# Side-chain swaps in a nanobody against a STAS/SEC14 protein

The target is a STAS/SEC14 domain-containing protein from Myxococcota.

Target sequence (possibly a single domain): MSGRQVYQDEYFTVLVDDRTGIVRTVRSEKPLEALEELDGIFTRLGACLDALGRSRYGLLADLRATPGRNDPQFEAAMVRLRPLWVGGFRKVGVLVRSTVGMMQIQRHARHDGVERLISKDEDELLKYLVQDG

Starting nanobody, numbered sequentially along the chain: EVQLVESGGGTVQPGGSLRLSCEVSGTSFLIAGMGWDRQAPGKQRELVATILNTGPINYADSVKGRFAISRDKDKNTVYLEMNNLKPEDTAVYYCDVRLLEEGRSRITDSWGQGTQVTVSS

Here is the predicted structure of the unmutated complex.
């Protein structure tokens, strides 16, 4: 993975590459099990990303290791919290392992209003993030 | 294959100006970012300025207000206008280009051979 590590917790690693203008957030394998902990997790991640100055960067959200979870309480929380993670960037690319994961994330994007490109192909996402328009 | 051609170095008096250029040639690539690093004798290489394909520009604190980076997208060329040069700006300046080449799944870096800038009275 390219870039300087600026943040790490049990769930996320954040890498910044100022020479390409890409921030990469790498999700770990650890399940987000405790709903009551989600606000803290995303608030801390969001504070890190805010400190970088989000609008200067494209975001590559690497979700290939993410355990799946789709119960209604979790999905409702993520609609509220996901903008803390993916909002405010110049462009957002989401890297997924599977077609099923892609369809789930596309559904979430319709509800939170944050436009993103979702793909299993990292090269496609890199091209999207570094191009004008 | 991507090639970088650097030019514009030289010797100037303090307070003088120089313009560096770096042209990227080759086929089947997308430039993610371009910039300049420098290395003075006995010191570590340091970032001087970057310009991203998406527009944002960044400068090292030591050169803000004196140096200006720009690019010509049609020629894949990056320029560094260096004004009010000081002896501490003496260094070898390296063009740095971040590329996404066709058929590759990662951004790679390419560096020029360097051009000498000397500021002496």
């Amino acid at each position: 993975m390219s870039g300087r590590q600026v943040y790490q917790d049990e769930y996320f690693t954040v890498l910044v590459d100022d020479r390409t203008g890409i921030v990469r957030t790498v999700r770990s394998e650890k399940p987000l099990e405790a709903l009551e902990e989600l606000d803290g997790i995303f608030t801390r991640l969001g504070a890190c990303l805010d400190a970088l100055g989000r609008s200067r960067y494209g975001l590559l959200a690497d979700l290939r290791a993410t355990p799946g979870r789709n119960d209604p309480q979790f999905e409702a929380a993520m609609v509220r919290l996901r903008p803390l993670w993916v909002g405010g960037f110049r462009k957002v690319g989401v890297l997924v392992r599977s077609t099923v994961g892609m369809m789930q994330i596309q559904r979430h994007a319709r509800h939170d209003g944050v436009e993103r490109l979702i793909s299993k192909d990292e090269d496609e996402l890199l091209k999207y993030l570094v191009q004008d328009g | 294959e991507v090639q970088l051609v650097e030019s514009g170095g030289g010797t100037v008096q303090p307070g003088g100006s120089l313009r560096l250029s770096c042209e990227v040639s080759g086929t089947s690539f997308l430039i993610a970012g371009m910039g300049w690093d420098r290395q003075a004798p006995g010191k570590q290489r340091e970032l001087v300025a970057t310009i991203l394909n998406t527009g944002p520009i960044n400068y090292a604190d030591s050169v803000k207000g004196r140096f200006a980076i720009s690019r010509d997208k049609d020629k894949n060329t990056v320029y560094l206008e260096m004004n009010n040069l000081k002896p501490e700006d003496t260094a070898v300046y390296y063009c740095d280009v971040r590329l996404l080449e066709e058929g590759r799944s990662r951004i790679t870096d390419s560096w020029g051979q360097g051009t000498q800038v000397t500021v002496s009275s």

All structures and outcomes here are computed predictions, and none comes from an experiment.

## 1. What does P56H + N58Y do to the starting nanobody?

Prediction: Binding is greatly reduced. In the starting design, the binder's P56 and N58, both in CDR2, only graze target R56. Their replacements are larger aromatic residues, and the model cannot place this variant with confidence, so there are no new contacts to explain the loss. The starting design remains the running best.

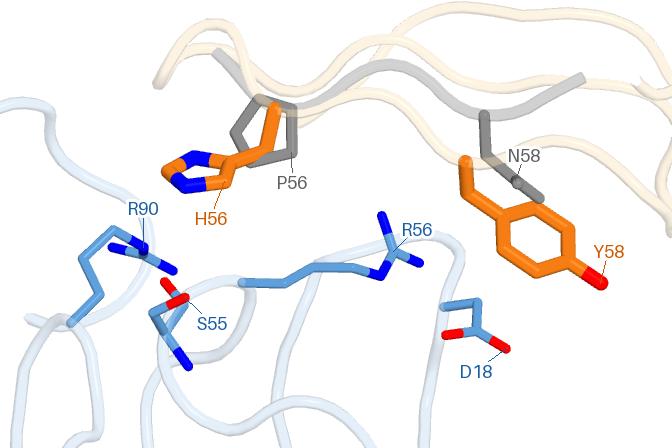
P56H + N58Y near target D18, R56 and R90, with old side chains gray, new ones orange and target residues blue. In every panel, a dashed line is a polar contact in that particular model; a bond that most other predictions lack is treated as absent in the text.

## 2. How does P56H + D96N compare?

Prediction: This is a poorer predicted binder. The binder's D96, in CDR3, forms a salt bridge with target R19, which neutral asparagine cannot reproduce. No reliable pose emerges, though, and the loss could equally come from histidine replacing the lightly engaged P56. Neither swap is kept.

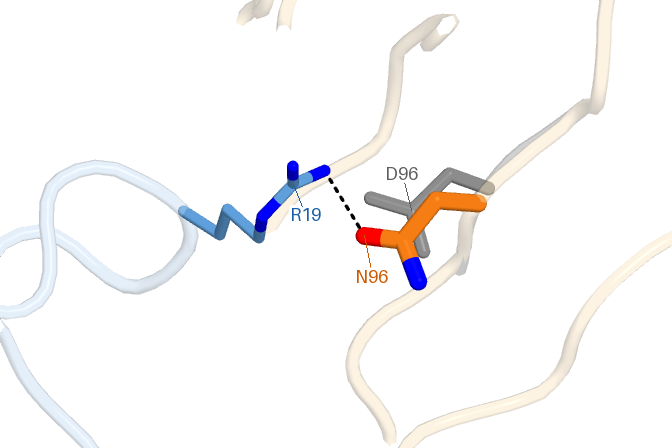
D96N beside target R19.

## 3. What happens with L52A + P56H?

Prediction: Affinity is higher. The binder's L52, in CDR2, lies against target R19, T20 and G21, whereas alanine touches only T20. H56 goes well beyond proline's glancing contact, hydrogen bonding to target D18 and packing against D18, G21, R56 and Y57. Binder L47 and T50 also meet target R19, and binder N58 meets D18, although binder L30 loses target Q131.

Trimming the leucine may let CDR2 settle where histidine's flat, polar ring can both pack and bond. Both swaps enter the running best.

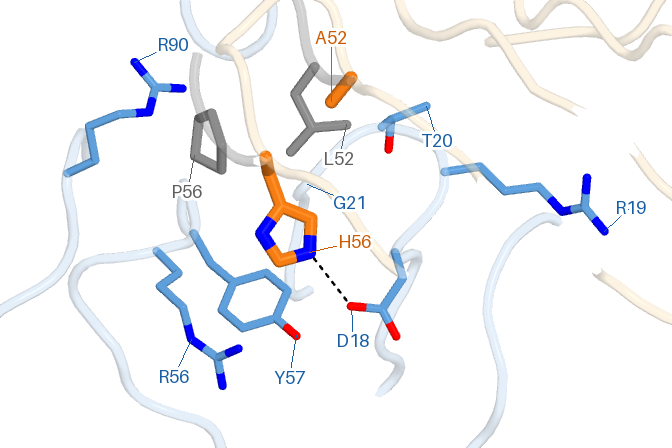
L52A + P56H with target D18, R19, T20, G21, R56 and Y57.

## 4. What is the effect of A52N + I107Q?

Prediction: Binding drops sharply. The binder's A52 rests on target T20, and I107 in CDR3 covers T20 and L126. Both swaps put polar amides where nonpolar side chains sit, and burying an amide without a hydrogen-bond partner is costly. Without a dependable pose that remains a guess, and the running best stands.

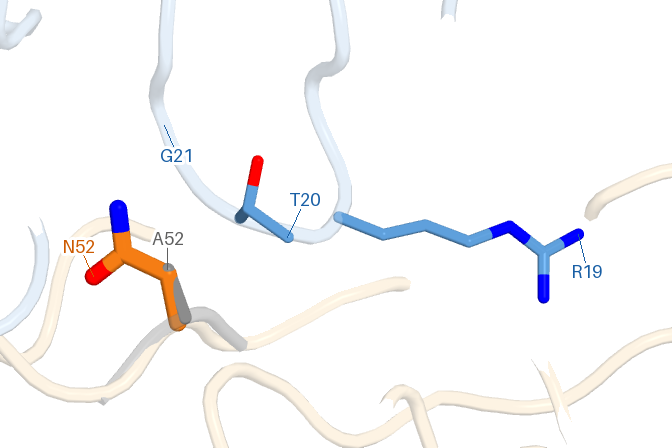
A52N near target R19, T20 and G21.

## 5. Where does A32L + R104Y lead?

Prediction: The result is a much poorer predicted binder. The binder's A32, in CDR1, fits against target T20 and V130, while R104 in CDR3 only brushes target D123. Leucine may be too large for alanine's space, but the pose is uncertain and the tyrosine could also be responsible. Both are dropped.

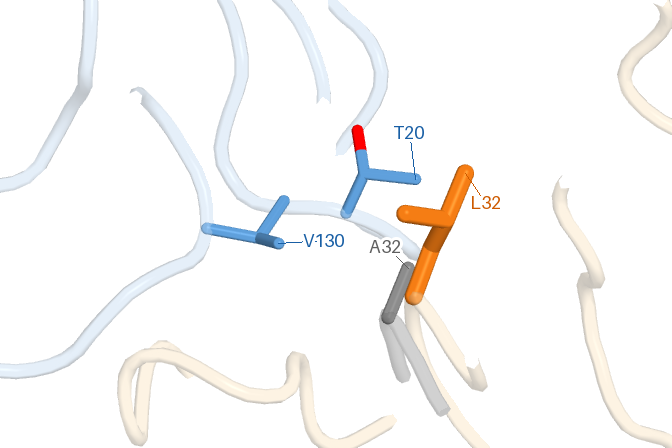
A32L beside target T20 and V130.

## 6. How does A52L + H56F fare?

Prediction: Affinity is far lower. The binder regains leucine where A52 touches target T20, and trades H56 for a ring that cannot hydrogen bond to target D18. Crowding, the missing bond or both could matter, but the model offers no trustworthy pose to separate them. A52 and H56 stay.

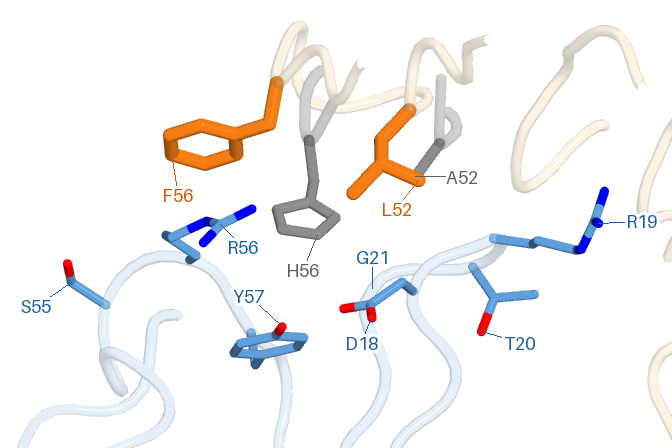
A52L + H56F near target D18, T20, G21, R56 and Y57.

## 7. What comes of T50N + N53I?

Prediction: Binding is reduced. In the binder's CDR2, N50 keeps threonine's packing on target R19 and adds a hydrogen bond to its backbone. I53 gives up asparagine's bond to the target V130 backbone, instead packing on T20, I22 and V130 and bonding backbone to backbone with T20.

Binder T54 gains contacts with target R56 and Y57, but A32 and A52 lose target T20, and H56 loses its bond to D18. The loop appears to shift, with the new contacts failing to repay those it breaks. The running best is unchanged.

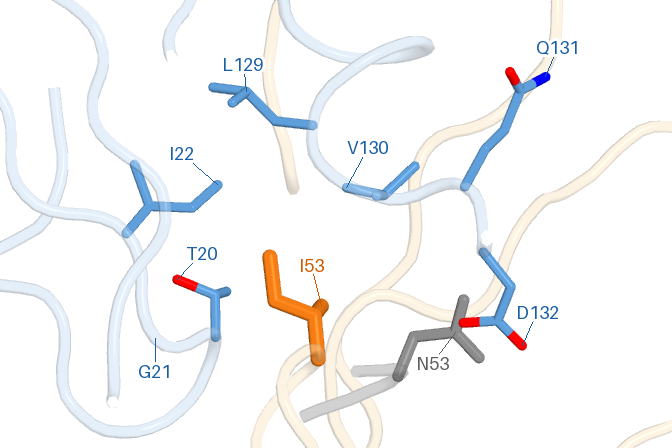
N53I among target T20, I22 and V130.

## 8. What does L30I + D96N change?

Prediction: This design is a better predicted binder. In CDR1, the binder's I30 packs on target K127 just as leucine does. N96 replaces the salt bridge to target R19 with a hydrogen bond. Binder R98, meanwhile, gains a salt bridge to target D17 and no longer holds its positive charge close to R19's.

Removing the aspartate may free R98 to find a better partner, although the two swaps are not tested apart. Both are carried forward.

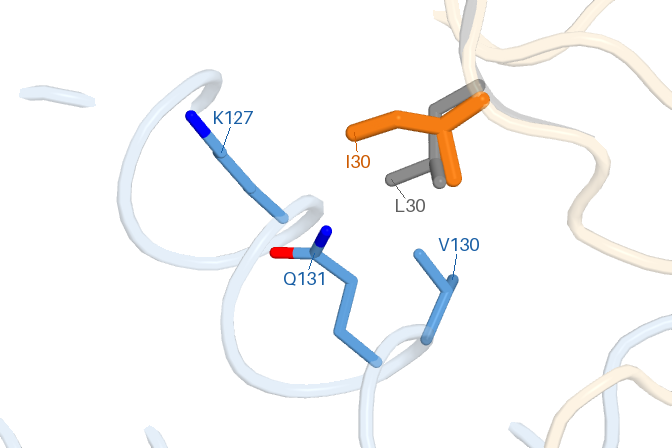
L30I near target K127, V130 and Q131.

## 9. How does G103S + R104S perform?

Prediction: Affinity is lower. The binder's G103, in CDR3, hydrogen bonds through its backbone to target D123, whereas S103 makes no lasting contact. Position 104 skims D123 as either residue. Binder S105 gains packing on D123 and T54 a backbone bond to target R90, but binder R98 again brings its charge near target R19.

Glycine may allow a loop shape that serine disfavors. Neither swap is adopted.

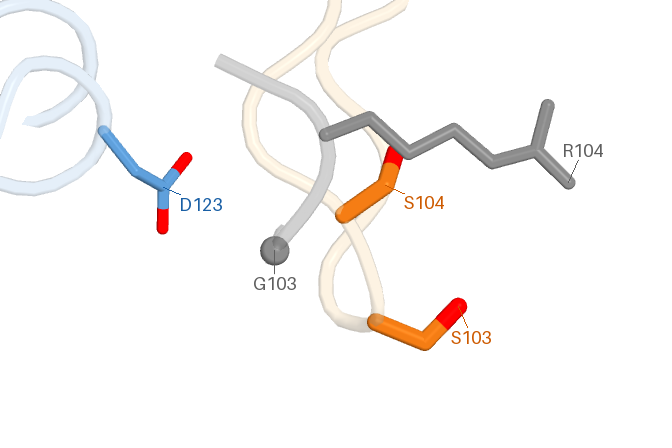
G103S + R104S beside target D123.

## 10. What about A52S + T54N?

Prediction: Binding falls. The binder's S52 touches target T20 as alanine does, and its hydroxyl gains no hydrogen bond to the target. At binder position 54, threonine's packing on target V130 gives way to asparagine's on R90, while N96 adds packing on target R19. Losing a nonpolar contact with valine is one plausible cost. The running best holds.

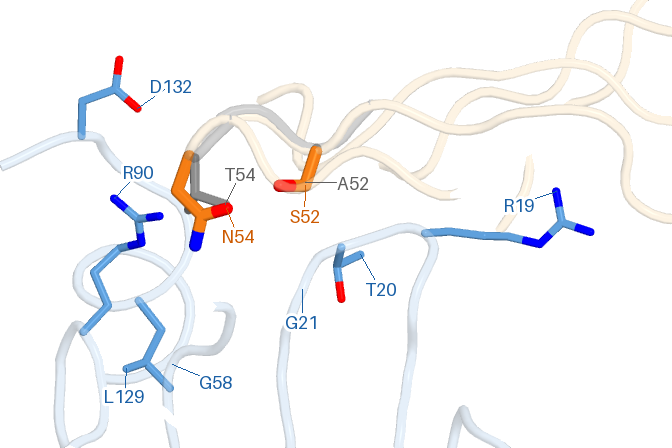
A52S + T54N near target R19, T20, G21 and R90.

## 11. What follows from G33R + G103M?

Prediction: The design is a far poorer predicted binder. The binder's G33, in CDR1, sits at the edge of contact with target R19, and G103 makes the backbone bond to target D123. Arginine could bring like charges together, and either long side chain could crowd its site or strain its loop. No convincing pose is available to check this, and both glycines stay.

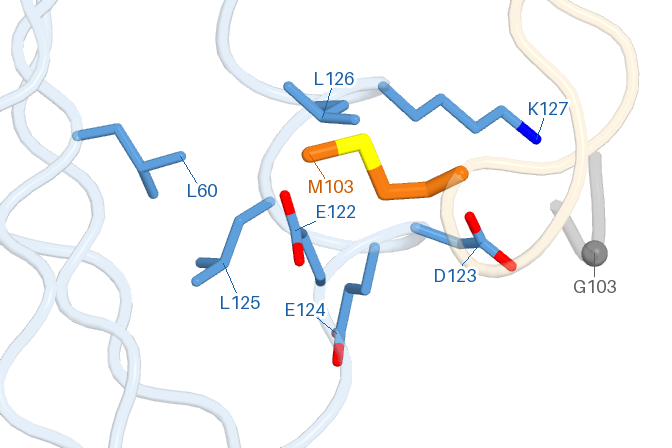
G103M, laid onto the earlier design's pose, near target E122, D123, L126 and K127.

## 12. What does N58Y + R104S do?

Prediction: Binding is improved. The binder's Y58 packs on target D18, as asparagine does, and S104 stays as loosely associated with target D123 as arginine. Tyrosine offers a broader surface and serine removes a long, flexible side chain, but the unchanged contacts do not explain the gain.

Each swap also appears in an earlier losing pair, a reminder that partners and background matter. Both join the running best.

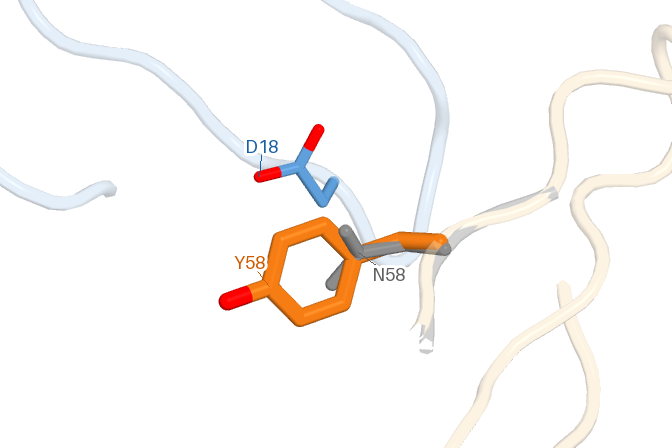
N58Y beside target D18.

## 13. How does G33E + H56L turn out?

Prediction: Affinity falls steeply. Glutamate at binder position 33 could in principle pair with nearby target R19, but it needs room that glycine does not. Leucine lacks both the ring that binder H56 lays against target R56 and Y57 and its ability to bond to D18. The pose is unresolved, leaving the cause open, and the pair is discarded.

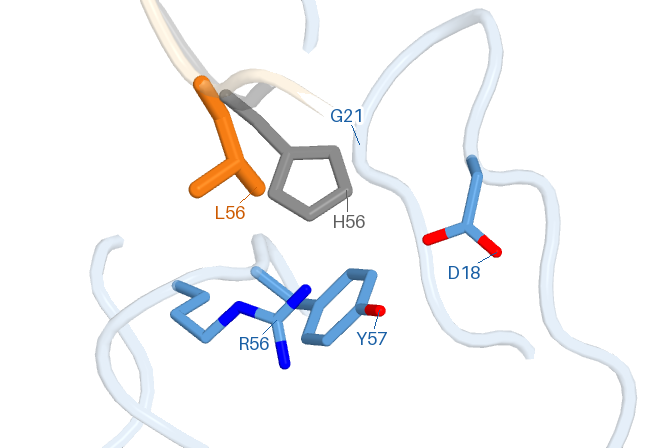
H56L, laid onto the earlier design's pose, near target D18, G21, R56 and Y57.

## 14. What is the outcome of T50I + R98K?

Prediction: Binding is much reduced. The binder's T50 packs on target R19, while R98 bridges to D17 and lies along R19 and T20. Isoleucine trades a hydroxyl for nonpolar bulk. Lysine keeps the charge but lacks arginine's reach and flat, multiply bonding tip. Either could matter, since the model settles on no clear pose. The running best remains.

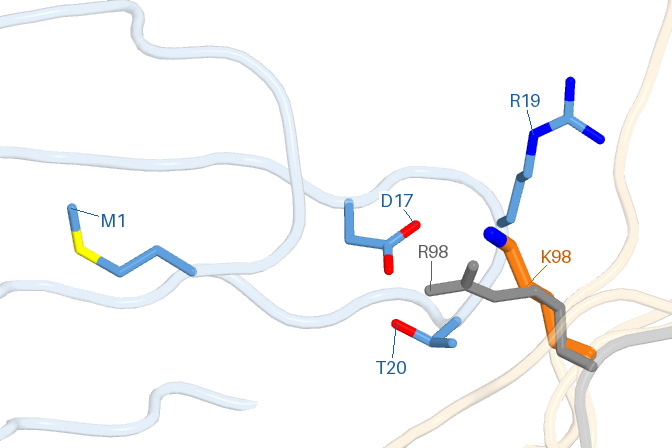
R98K near target D17, R19 and T20.

## 15. How does I30M + H56Y compare?

Prediction: This is a much poorer predicted binder. The binder's Y56 retains histidine's packing partners and its bond to target D18, and adds a bond to target Y57. Binder M30, however, leaves target K127 for V130 and Q131, and E102 in the binder's CDR3 also loses its packing on K127.

Weaker engagement of K127 may contribute, or the larger ring may fit less well than its contacts suggest. Neither swap is kept.

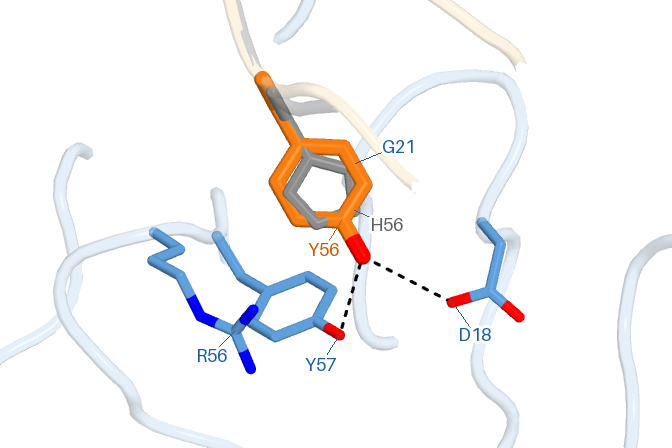
H56Y with target D18, G21, R56 and Y57.

## 16. What happens with H56I + S105Y?

Prediction: Affinity is much lower. The binder's I56 still touches target R56 and Y57, but loses G21 and D18, including the hydrogen bond. In CDR3, S105 packs on target E122, whereas Y105 lies against D123 and K127. Binder E102 loses both its packing and its salt bridge with K127, perhaps displaced by the tyrosine. With polar contacts lost at two sites, neither swap can take sole blame, and both are dropped.

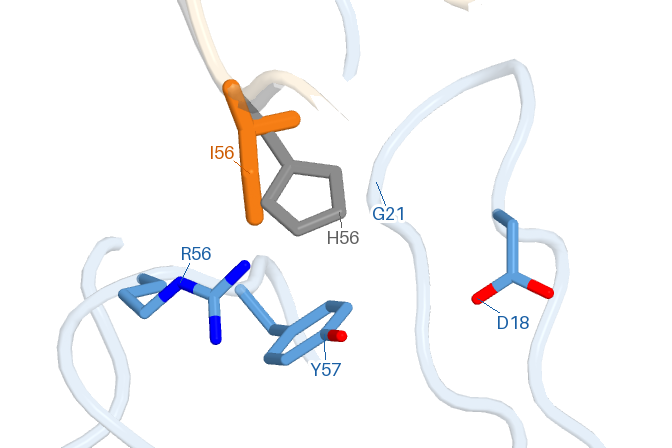
H56I near target D18, G21, R56 and Y57.

## What this target wants from a binder

The overall best is design 12, carrying L30I + L52A + P56H + N58Y + D96N + R104S. It has a confidently modelled interface and far higher predicted affinity than the start.

Final sequence: EVQLVESGGGTVQPGGSLRLSCEVSGTSFIIAGMGWDRQAPGKQRELVATIANTGHIYYADSVKGRFAISRDKDKNTVYLEMNNLKPEDTAVYYCNVRLLEEGSSRITDSWGQGTQVTVSS

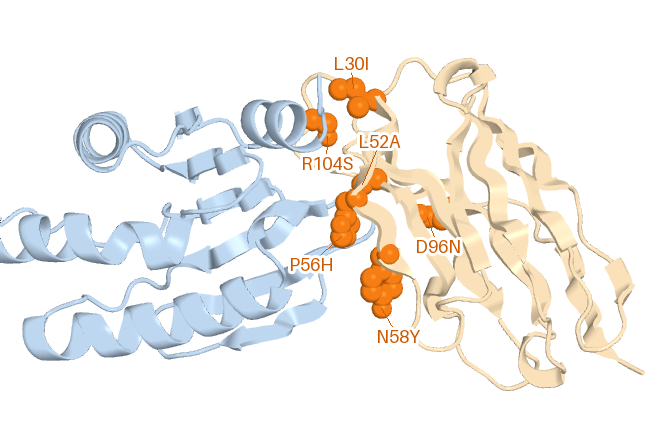
The final complex, with the target pale blue, the binder pale orange and side chains that differ from the start as orange spheres.

Because the swaps come in pairs, preferences at single positions are inferences. Around the target's D17 to G21 stretch, the predictions favor small, nonpolar A52 on T20 together with H56, which bonds to D18 and packs against target R56 and Y57. The binder's aromatic Y58 also meets D18. Target R19 is held by acidic framework residue D37, neutral N96 and compact T50, while the binder's long, basic R98 reaches D17.

At the target's E122 to V130 helical patch, the predictions favor nonpolar packing from binder I30, A32, L100 and I107. Binder N53 bonds to the V130 backbone and T54 packs on V130, while acidic E102 pairs with K127 and small S105 rests on E122.

The predictions argue against pairs that enlarge binder A32, A52 or S105, replace G33 or G103, or exchange H56 for a hydrophobic residue or a larger ring. They also discourage trading established contacts at target D18, K127 and V130 for new ones elsewhere.